Notes on a minibinder for a PP2C-type phosphatase domain

The target is a protein phosphatase 2C domain-containing protein, or one domain of it; phosphatases of this family remove phosphate groups from proteins. The binder is a 74-residue minibinder. Everything below, structures and binding outcomes alike, is computed, and nothing has been measured.

Target sequence: MRPPWGAASHVGGRRKINEDSYLAQSPIFVVADGMGGHQRGEVASAIAAREFATLSHFMALEPQQVDACFERAATTMRAMLPSGVGGTTVCGVAIVLQDGAAYWLVFNLGDSRAYHLDTAGKLTQISVDHSVVQELIDAGVLTAQEAHAHAERHVITRALETLTAPEPDYWLLPIAQGDQILLCSDGLTNELSDEELGDIWRSTTNPQQVADNLVQAANNAGGRDNITVVVVTSDAAPITASLGFEVTRSGPPPHPPLPPQTRSE
Starting binder sequence: MDISAFLKGMPRASISRLGFRVVEEGDHTYLRVPAAILNGRSSVVNLADVPDDQFIRYRLEFDENDRLVRAVEV

Co-folded model of the target and the binder:
């Protein structure tokens, strides 16, 4: 049996140390891209992933739990990284249940990214990068095309670190049957265009194979940085199953045919 | 979806970074949420494409620690 998510992480072809960390365990999924040199980024991203892992004991989450987790992670970093050196991005998704409906709660701090693939195959970037070039795009100073060549294209404006309080952004999206979320560090998006990412994402229904294929494609395209991908399908959400804890019913299900999007070749 | 229950206890600063429209008018903070999201029926991710008359507007009420107590539809 295959989990409704997949994850892959690789150091890349040029780096000596993988400073990315991730968490892939319903109801919480995270990619953290560590920075700070001399293994400080590795420690920072691991702290973030471990703090969010404390949320994996719940069936579903509330926004306050995610927000409080950022504060606890920052507190732990200040205790373990005492000089104001080191930090990490945090980009993730939590599964929220409210009134019988399930939602993606996407969160982002830094320039890792979250994407959504809808049931029609439309790819949309949900998160907005905390980067200098993104601020210039938002201000109308740069086009997206000009940002690719900009001298400060790698400069982030917010991260989880020891000197300032965390300021993550949030998005709320209803979960539709058959949709998916992808989380990634910039080692993926620096190598692959959104079109290339989407083509690979659509090529199989197996979320682990998607993650593996994307890491491999990014390595083949250059592999210049650490590469981390987490893919989450709508089946990670315990919509009907959690509402039927006491499975009071049933005779045989009345026969749903398999949904077309779950058929693999 | 009950937006008050959903956001209860969130700090003001964290709500202001929600991907919905947050507007400060006078001494009050307002939140505008697409009705389709509240009903769980849409995966709309681009708020610019949502017509203005399809948002529900809430006035936000905070406690002395600046955490959300209630969202009142207005």

The site on the target is a mostly apolar surface with polar edges. Its strands supply Val96, Gln98, Ala101, Tyr103, His116 and Thr124, and a second stretch runs from Asp169 to Pro174. A helix adds Pro63, Gln64 and Asp67, and loops bring Arg158, Glu167 and Pro168.

In the starting model, the binder's Met1 and Phe6 lie against this apolar surface, and the backbone of Asp2 hydrogen-bonds to the target's Gln98 and Asp99. Binder Arg17 reaches the Glu167 to Asp169 stretch, Ile37 sits by Tyr103 and Pro174, and Val45 covers Thr124 and Leu173. Each design below alters the incumbent, the best design so far, and its changes are kept only if predicted binding improves.

Binding-wise, the Met1His/Arg17His/Val45Ile variant is predicted to be badly impaired. In the incumbent, Met1 lies against the target's Gln98, Tyr103 and Leu172. Arg17, on the second helix, hydrogen-bonds through its side chain to the backbone of Pro168, and Val45, in a loop, covers Thr124 and Leu173. The model of the new design is too uncertain to give contacts, so the loss cannot be traced to any one change. All three are dropped.

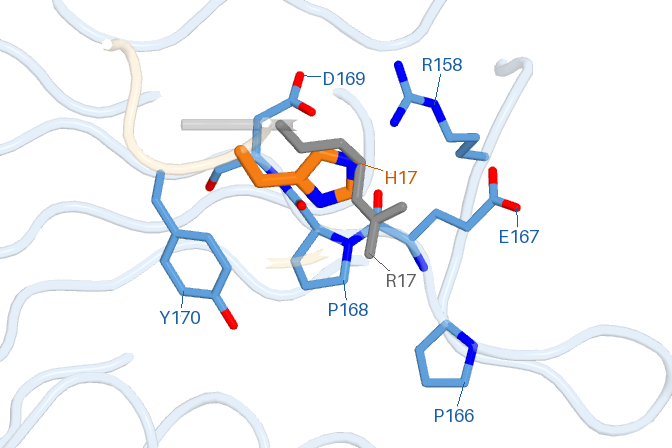
Close-up of Arg17His laid onto the earlier design's pose, old side chain gray, new one orange, and target residues including Arg158, Glu167, Pro168 and Tyr170 blue. These views use one predicted model apiece and draw its polar contacts as dashes; the text goes by what most predictions agree on, which may be fewer bonds.

Once the Gly19His/Phe20Leu/Asn46Glu variant is adopted, the binder is predicted to bind the target more tightly. Gly19 sits in a loop, paired backbone to backbone with the target's Tyr170. His19 keeps that pairing and adds side-chain contact with Asp169 and Trp171, where glycine has nothing to offer. Phe20 gives up its contact with Leu172 on becoming leucine, and Glu46 only skims Thr124. The new histidine contacts may explain the gain, but the three changes are not separated. All three carry forward into the new incumbent.

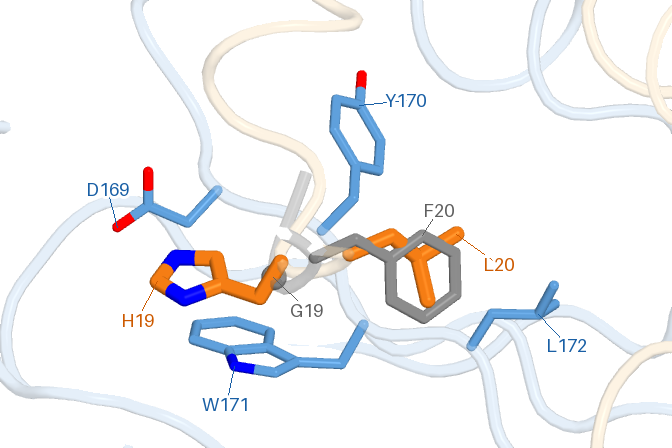
Close-up of Gly19His and Phe20Leu with the target's Asp169, Tyr170, Trp171 and Leu172.

Relative to the incumbent, Met1Tyr/Phe6Leu/Pro11Val makes the binder a much poorer predicted binder of the target. Tyr1 keeps Gln98 and Tyr103 but loses Leu172. Phe6, on the first helix, fills the space between the target's Pro63, Val96 and Leu172; Leu6 holds Leu172, touches Gln98 and leaves the other two. Residue 11 stays at the fringe near Asp67 either way. Leucine's smaller, non-aromatic side chain may cover the surface less well, though the changes came together. The incumbent stands.

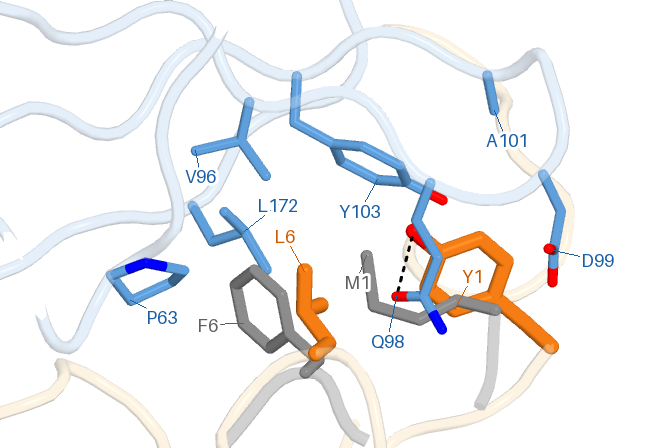
Close-up of Met1Tyr and Phe6Leu with target residues including Pro63, Val96, Gln98, Tyr103 and Leu172.

It is through Asp2Gln/Phe6Ile/Ile37Asp that the binder is modified next, and its predicted affinity for the target falls. Gln2 trades the backbone hydrogen bond to Asp99 for a bond to Tyr103. Ile6 keeps the contacts of Phe6 and adds Gln98 and Tyr103. At the end of the third helix, Ile37 had a backbone hydrogen bond to Tyr103 and apolar contact with Leu172; Asp37 has neither. A charged side chain probably suits that apolar spot poorly, but the share of each change is unknown. None is kept.

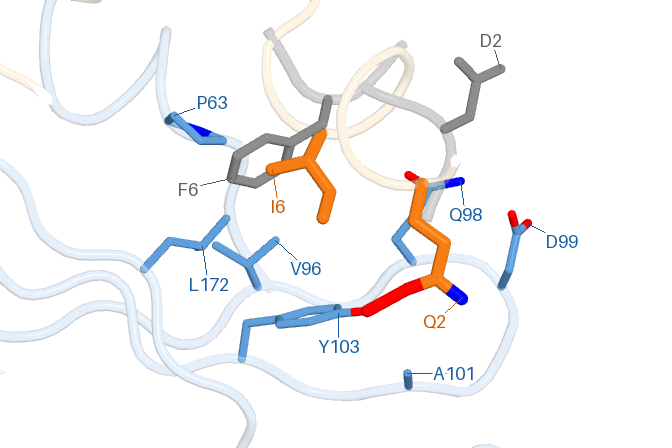
Close-up of Phe6Ile and Asp2Gln with target residues including Pro63, Val96, Gln98, Tyr103 and Leu172.

Summary for Lys8Glu: a neutral change, as predicted. Residue 8 lies in the loop after the first helix, at the margin of the interface, where lysine only brushes the target's Gln64. Glutamate does the same. The charge is reversed, yet with so little contact there is probably not much for it to alter. The incumbent keeps Lys8.

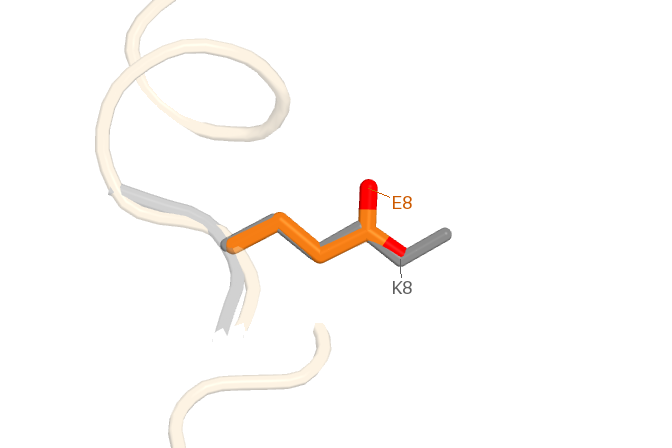
Close-up of Lys8Glu, with no target residue close enough to be drawn.

Binding-wise, the Arg17Phe variant is predicted to be badly impaired. Arg17 lies along the target's Glu167 and Pro168 and hydrogen-bonds to the backbone of Pro168, despite having the like-charged Arg158 nearby. Phe17 still touches Glu167, gains Asp169 and keeps the backbone pairing with Tyr170, but the side-chain hydrogen bond is gone. Phenylalanine can neither replace that bond nor offer a positive charge near these acidic residues, which is a likely reason for the loss. Arg17 stays.

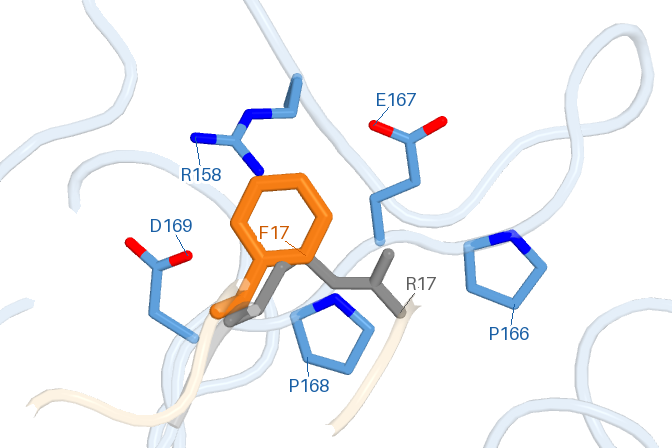
Close-up of Arg17Phe with the target's Arg158, Pro166, Glu167, Pro168 and Asp169.

Once the Arg41Trp variant is adopted, the binder is predicted to bind the target about as before. Arg41 sits in the loop after the third helix and makes only slight contact with the target's Pro174. Tryptophan, though large and aromatic, makes no more of it. Bulk that finds no surface to cover would be expected to add little. The incumbent keeps Arg41.

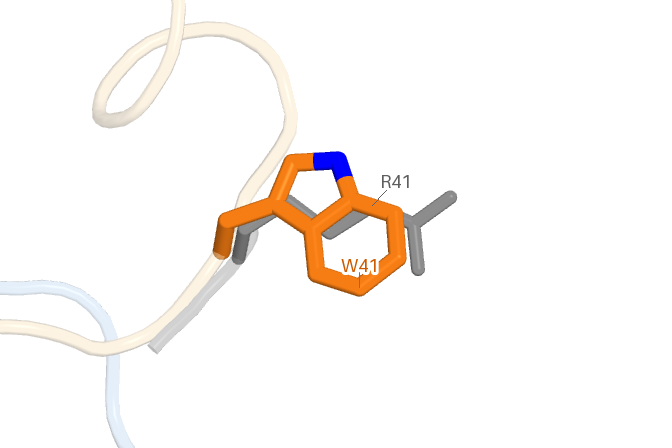
Close-up of Arg41Trp, with no target residue close enough to be drawn.

Relative to the incumbent, Phe6Tyr makes the binder a much poorer predicted binder of the target. This time residue 6 is changed alone. Tyr6 retains every contact of Phe6, with Pro63, Val96 and Leu172, and adds Gln98, so the contact list does not show the loss. The one chemical difference is a hydroxyl group, and placing it against a largely apolar surface may carry a cost. Phe6 is retained.

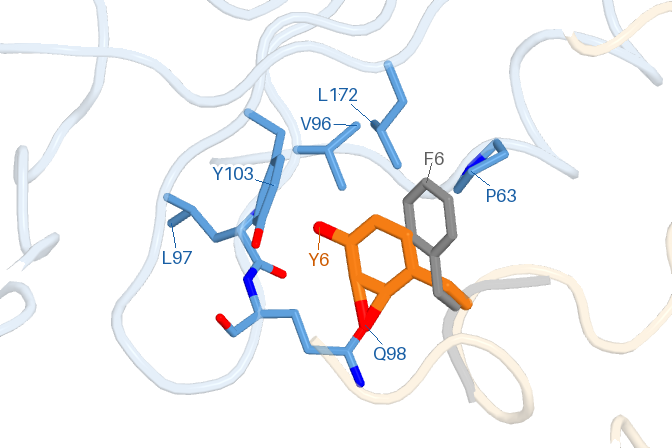
Close-up of Phe6Tyr with target residues including Pro63, Val96, Gln98, Tyr103 and Leu172.

It is through Val22Tyr that the binder is modified, and its predicted affinity for the target rises sharply. Residue 22 is on the first strand of the binder and has no steady contact with the target, either as valine or as tyrosine. The one difference seen at the interface is at His19, which now also hydrogen-bonds to the target's Trp171. Whether that accounts for so large an effect is unclear, and the contacts do not otherwise explain it. Tyr22 joins the incumbent.

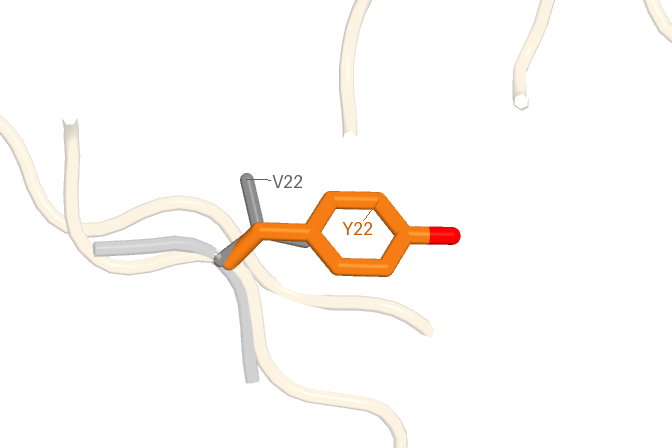
Close-up of Val22Tyr, with no target residue close enough to be drawn.

Summary for Asp2Gln/Phe6Tyr/Lys8Gly: a large predicted setback. Asp2 had backbone hydrogen bonds to the target's Gln98 and Asp99, and Gln2 has no steady contact. Tyr6 holds Val96 and moves onto Gln98 and Tyr103, leaving Pro63 and Leu172. Gly8 still just grazes Gln64. Elsewhere, Met1 and Ile37 lose Leu172, and His19 loses its bond to Trp171. With contacts weakened in several places, no single change can be blamed. The incumbent is unchanged.

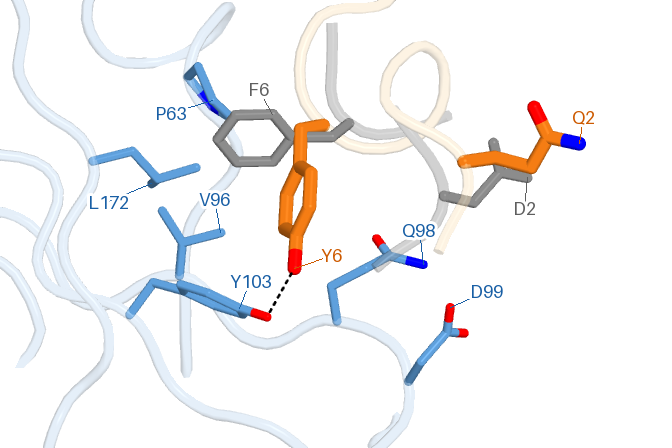
Close-up of Phe6Tyr and Asp2Gln with target residues including Pro63, Val96, Gln98, Tyr103 and Leu172.

Binding-wise, the Val45Ile variant is predicted to be essentially unchanged. In the incumbent, Val45 rests on the target's Thr124. Ile45, one carbon larger, reaches His116 and Leu173 as well. The extra contact brings no predicted gain, and the contacts do not say why. Both side chains are apolar and similar in shape, so the position seems to accept either. Valine remains.

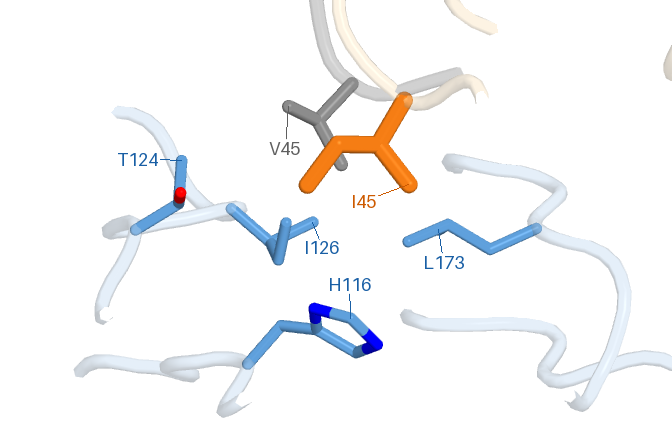
Close-up of Val45Ile with the target's His116, Thr124, Ile126 and Leu173.

Once the Ala5Ile/Ile37Leu/Leu38Asn variant is adopted, the binder is predicted to bind the target more loosely. Ile5 stays at the edge of Gln98, as alanine did. Leu37 keeps the backbone hydrogen bond to the target's Tyr103 and the contact with Leu172, and adds Pro174. Leu38 had its own backbone hydrogen bond to Tyr103, whereas Asn38 merely grazes that residue. Losing this bond may contribute, but the changes are not tested apart. None is carried forward.

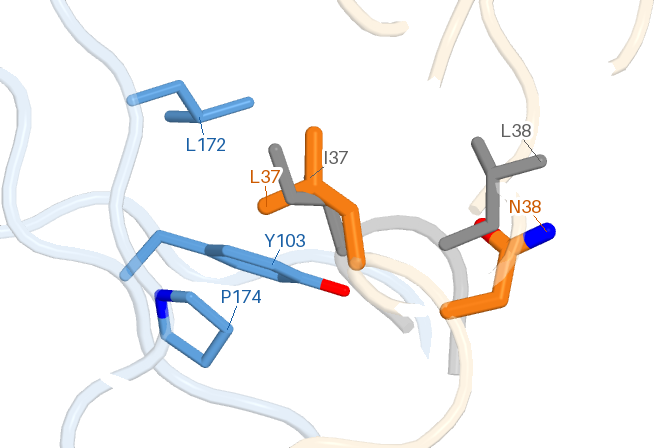
Close-up of Ile37Leu and Leu38Asn with the target's Tyr103, Leu172 and Pro174.

Relative to the incumbent, Phe6Val/His19Val/Ser42Pro makes the binder a much poorer predicted binder of the target. Val6 touches Pro63 and Gln98 but gives up Val96 and Leu172. Val19 keeps the backbone pairing with Tyr170 and contact with Trp171, but loses Asp169 and the hydrogen bond to Trp171. Pro42 shifts from the edge of Pro174 to Ala176. Valine is small at position 6 and cannot hydrogen-bond through its side chain at position 19; either could matter here. The incumbent stands.

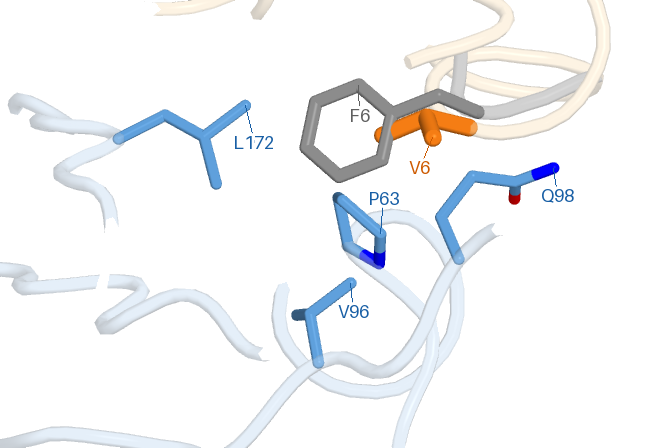
Close-up of Phe6Val with the target's Pro63, Val96, Gln98 and Leu172.

It is through Lys8His that the binder is modified, and its predicted affinity for the target holds steady. Histidine, like lysine, makes only marginal contact with the target's Gln64. Together with the glutamate result, this suggests that the identity of the side chain matters little at this margin. Lys8 stays.

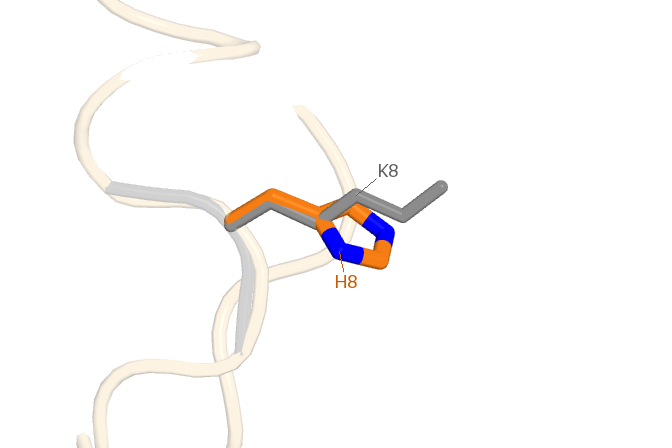
Close-up of Lys8His, with no target residue close enough to be drawn.

Summary for Phe6His/Leu18Ile/Leu38Gln: a large predicted setback. His6 hydrogen-bonds to the target's Glu62 and touches Val96 and Gln98, but leaves Pro63 and Leu172. Ile18 keeps Tyr170 and loses Trp171, and Gln38 lacks the backbone hydrogen bond to Tyr103 that Leu38 makes. A more polar ring at position 6 probably fits the apolar surface less well, though the three effects are mixed. The incumbent is unchanged.

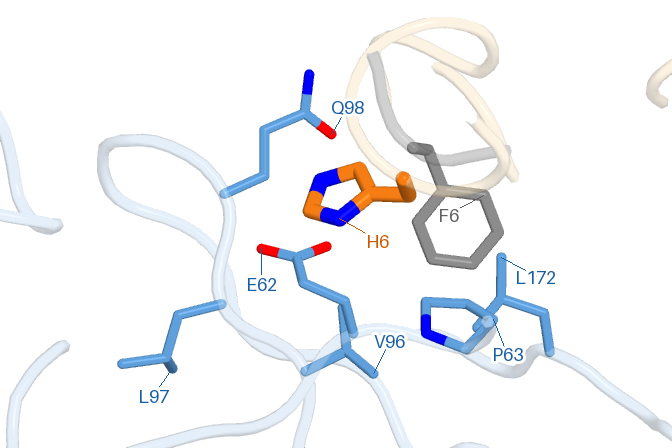
Close-up of Phe6His with target residues including Glu62, Pro63, Val96, Gln98 and Leu172.

Binding-wise, the Gly40Val variant is predicted to be impaired. Gly40, in the loop after the third helix, lies lightly against the target's Ala101, Tyr103 and Pro174. Val40 makes firmer contact with Pro174 but loses the other two. The added bulk may disturb a close fit, though the contacts do not prove it. Glycine is kept.

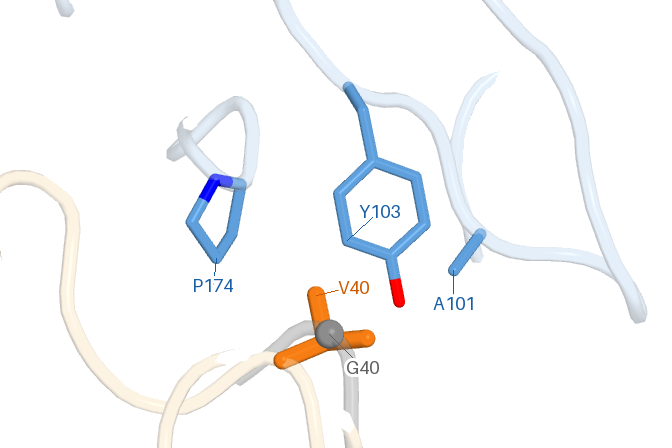
Close-up of Gly40Val with the target's Ala101, Tyr103 and Pro174.

Once the Ala5Asp variant is adopted, the binder is predicted to bind the target about as before. Ala5, on the first helix, only skirts the target's Gln98, and so does Asp5. A negative charge next to a neutral, polar neighbor appears to be tolerated. Ala5 remains.

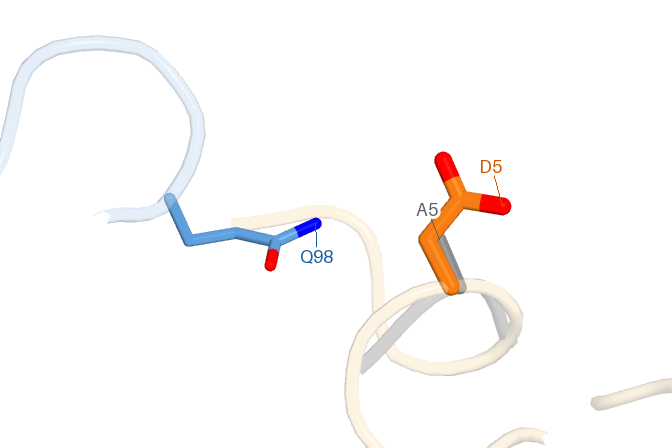
Close-up of Ala5Asp with the target's Gln98.

Relative to the incumbent, Ser43Gln makes the binder an equivalent predicted binder of the target. Ser43 sits in a loop, in light contact with His116, Pro174, Ala176 and Asp179. Gln43 exchanges these for equally light contact with Asp118 and Ala176. One set of weak polar and edge contacts seems to replace another. Serine stays.

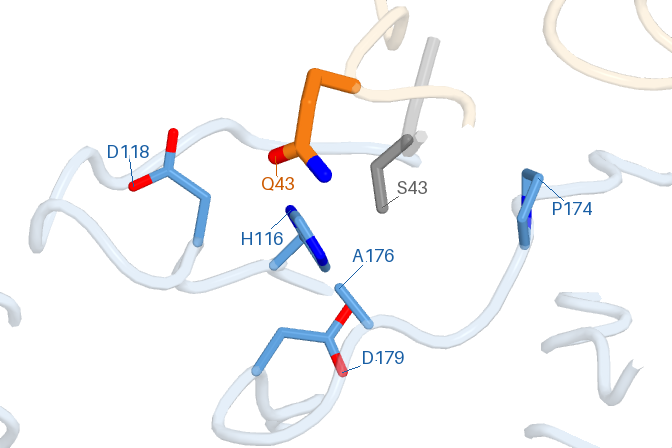
Close-up of Ser43Gln with the target's His116, Asp118, Pro174, Ala176 and Asp179.

The overall best is therefore the starting design with Gly19His, Phe20Leu, Val22Tyr and Asn46Glu, and it is predicted to bind far more strongly than the start.

Final binder sequence: MDISAFLKGMPRASISRLHLRYVEEGDHTYLRVPAAILNGRSSVVELADVPDDQFIRYRLEFDENDRLVRAVEV

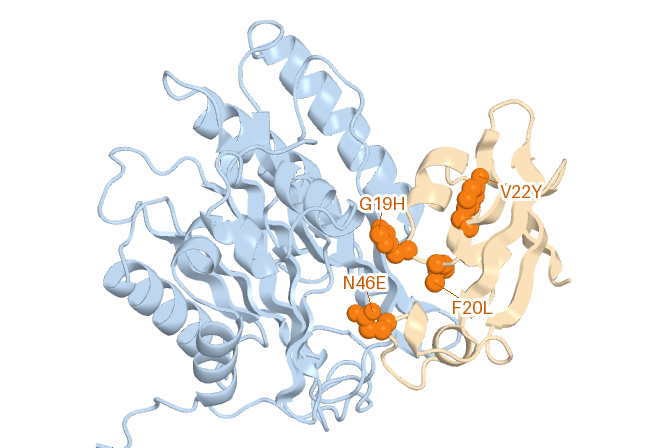
The whole final complex, target pale blue and binder pale orange, with the side chains that differ from the start as orange spheres.

What the predictions favor is an apolar core with a few well-placed polar contacts. Position 6 should stay phenylalanine, facing Pro63, Val96 and Leu172: tyrosine alone costs much, and leucine, isoleucine, valine and histidine appear only in losing combinations. Position 17 should stay arginine, whose side chain bonds to the backbone of Pro168; phenylalanine alone is far worse. Histidine at 19 looks useful beside Asp169 and Trp171, though it arrived with two other changes. Tyrosine at 22 helps greatly on its own, for reasons the contacts leave open.

The evidence is weaker at Met1, Asp2, Ile37 and Leu38, which were altered only in groups that lost. Keeping them is the cautious choice, especially the backbone hydrogen bonds of the last three, and a charge at 37 looks unwise. Gly40 is best left without a bulky side chain such as valine. Positions 5, 8, 41, 43 and 45 each accept at least one single substitution with little predicted effect, so they offer freedom rather than obvious gains. More contact is not a reliable guide here: tyrosine at 6, isoleucine at 45 and valine at 40 all add or strengthen a contact without improving predicted binding.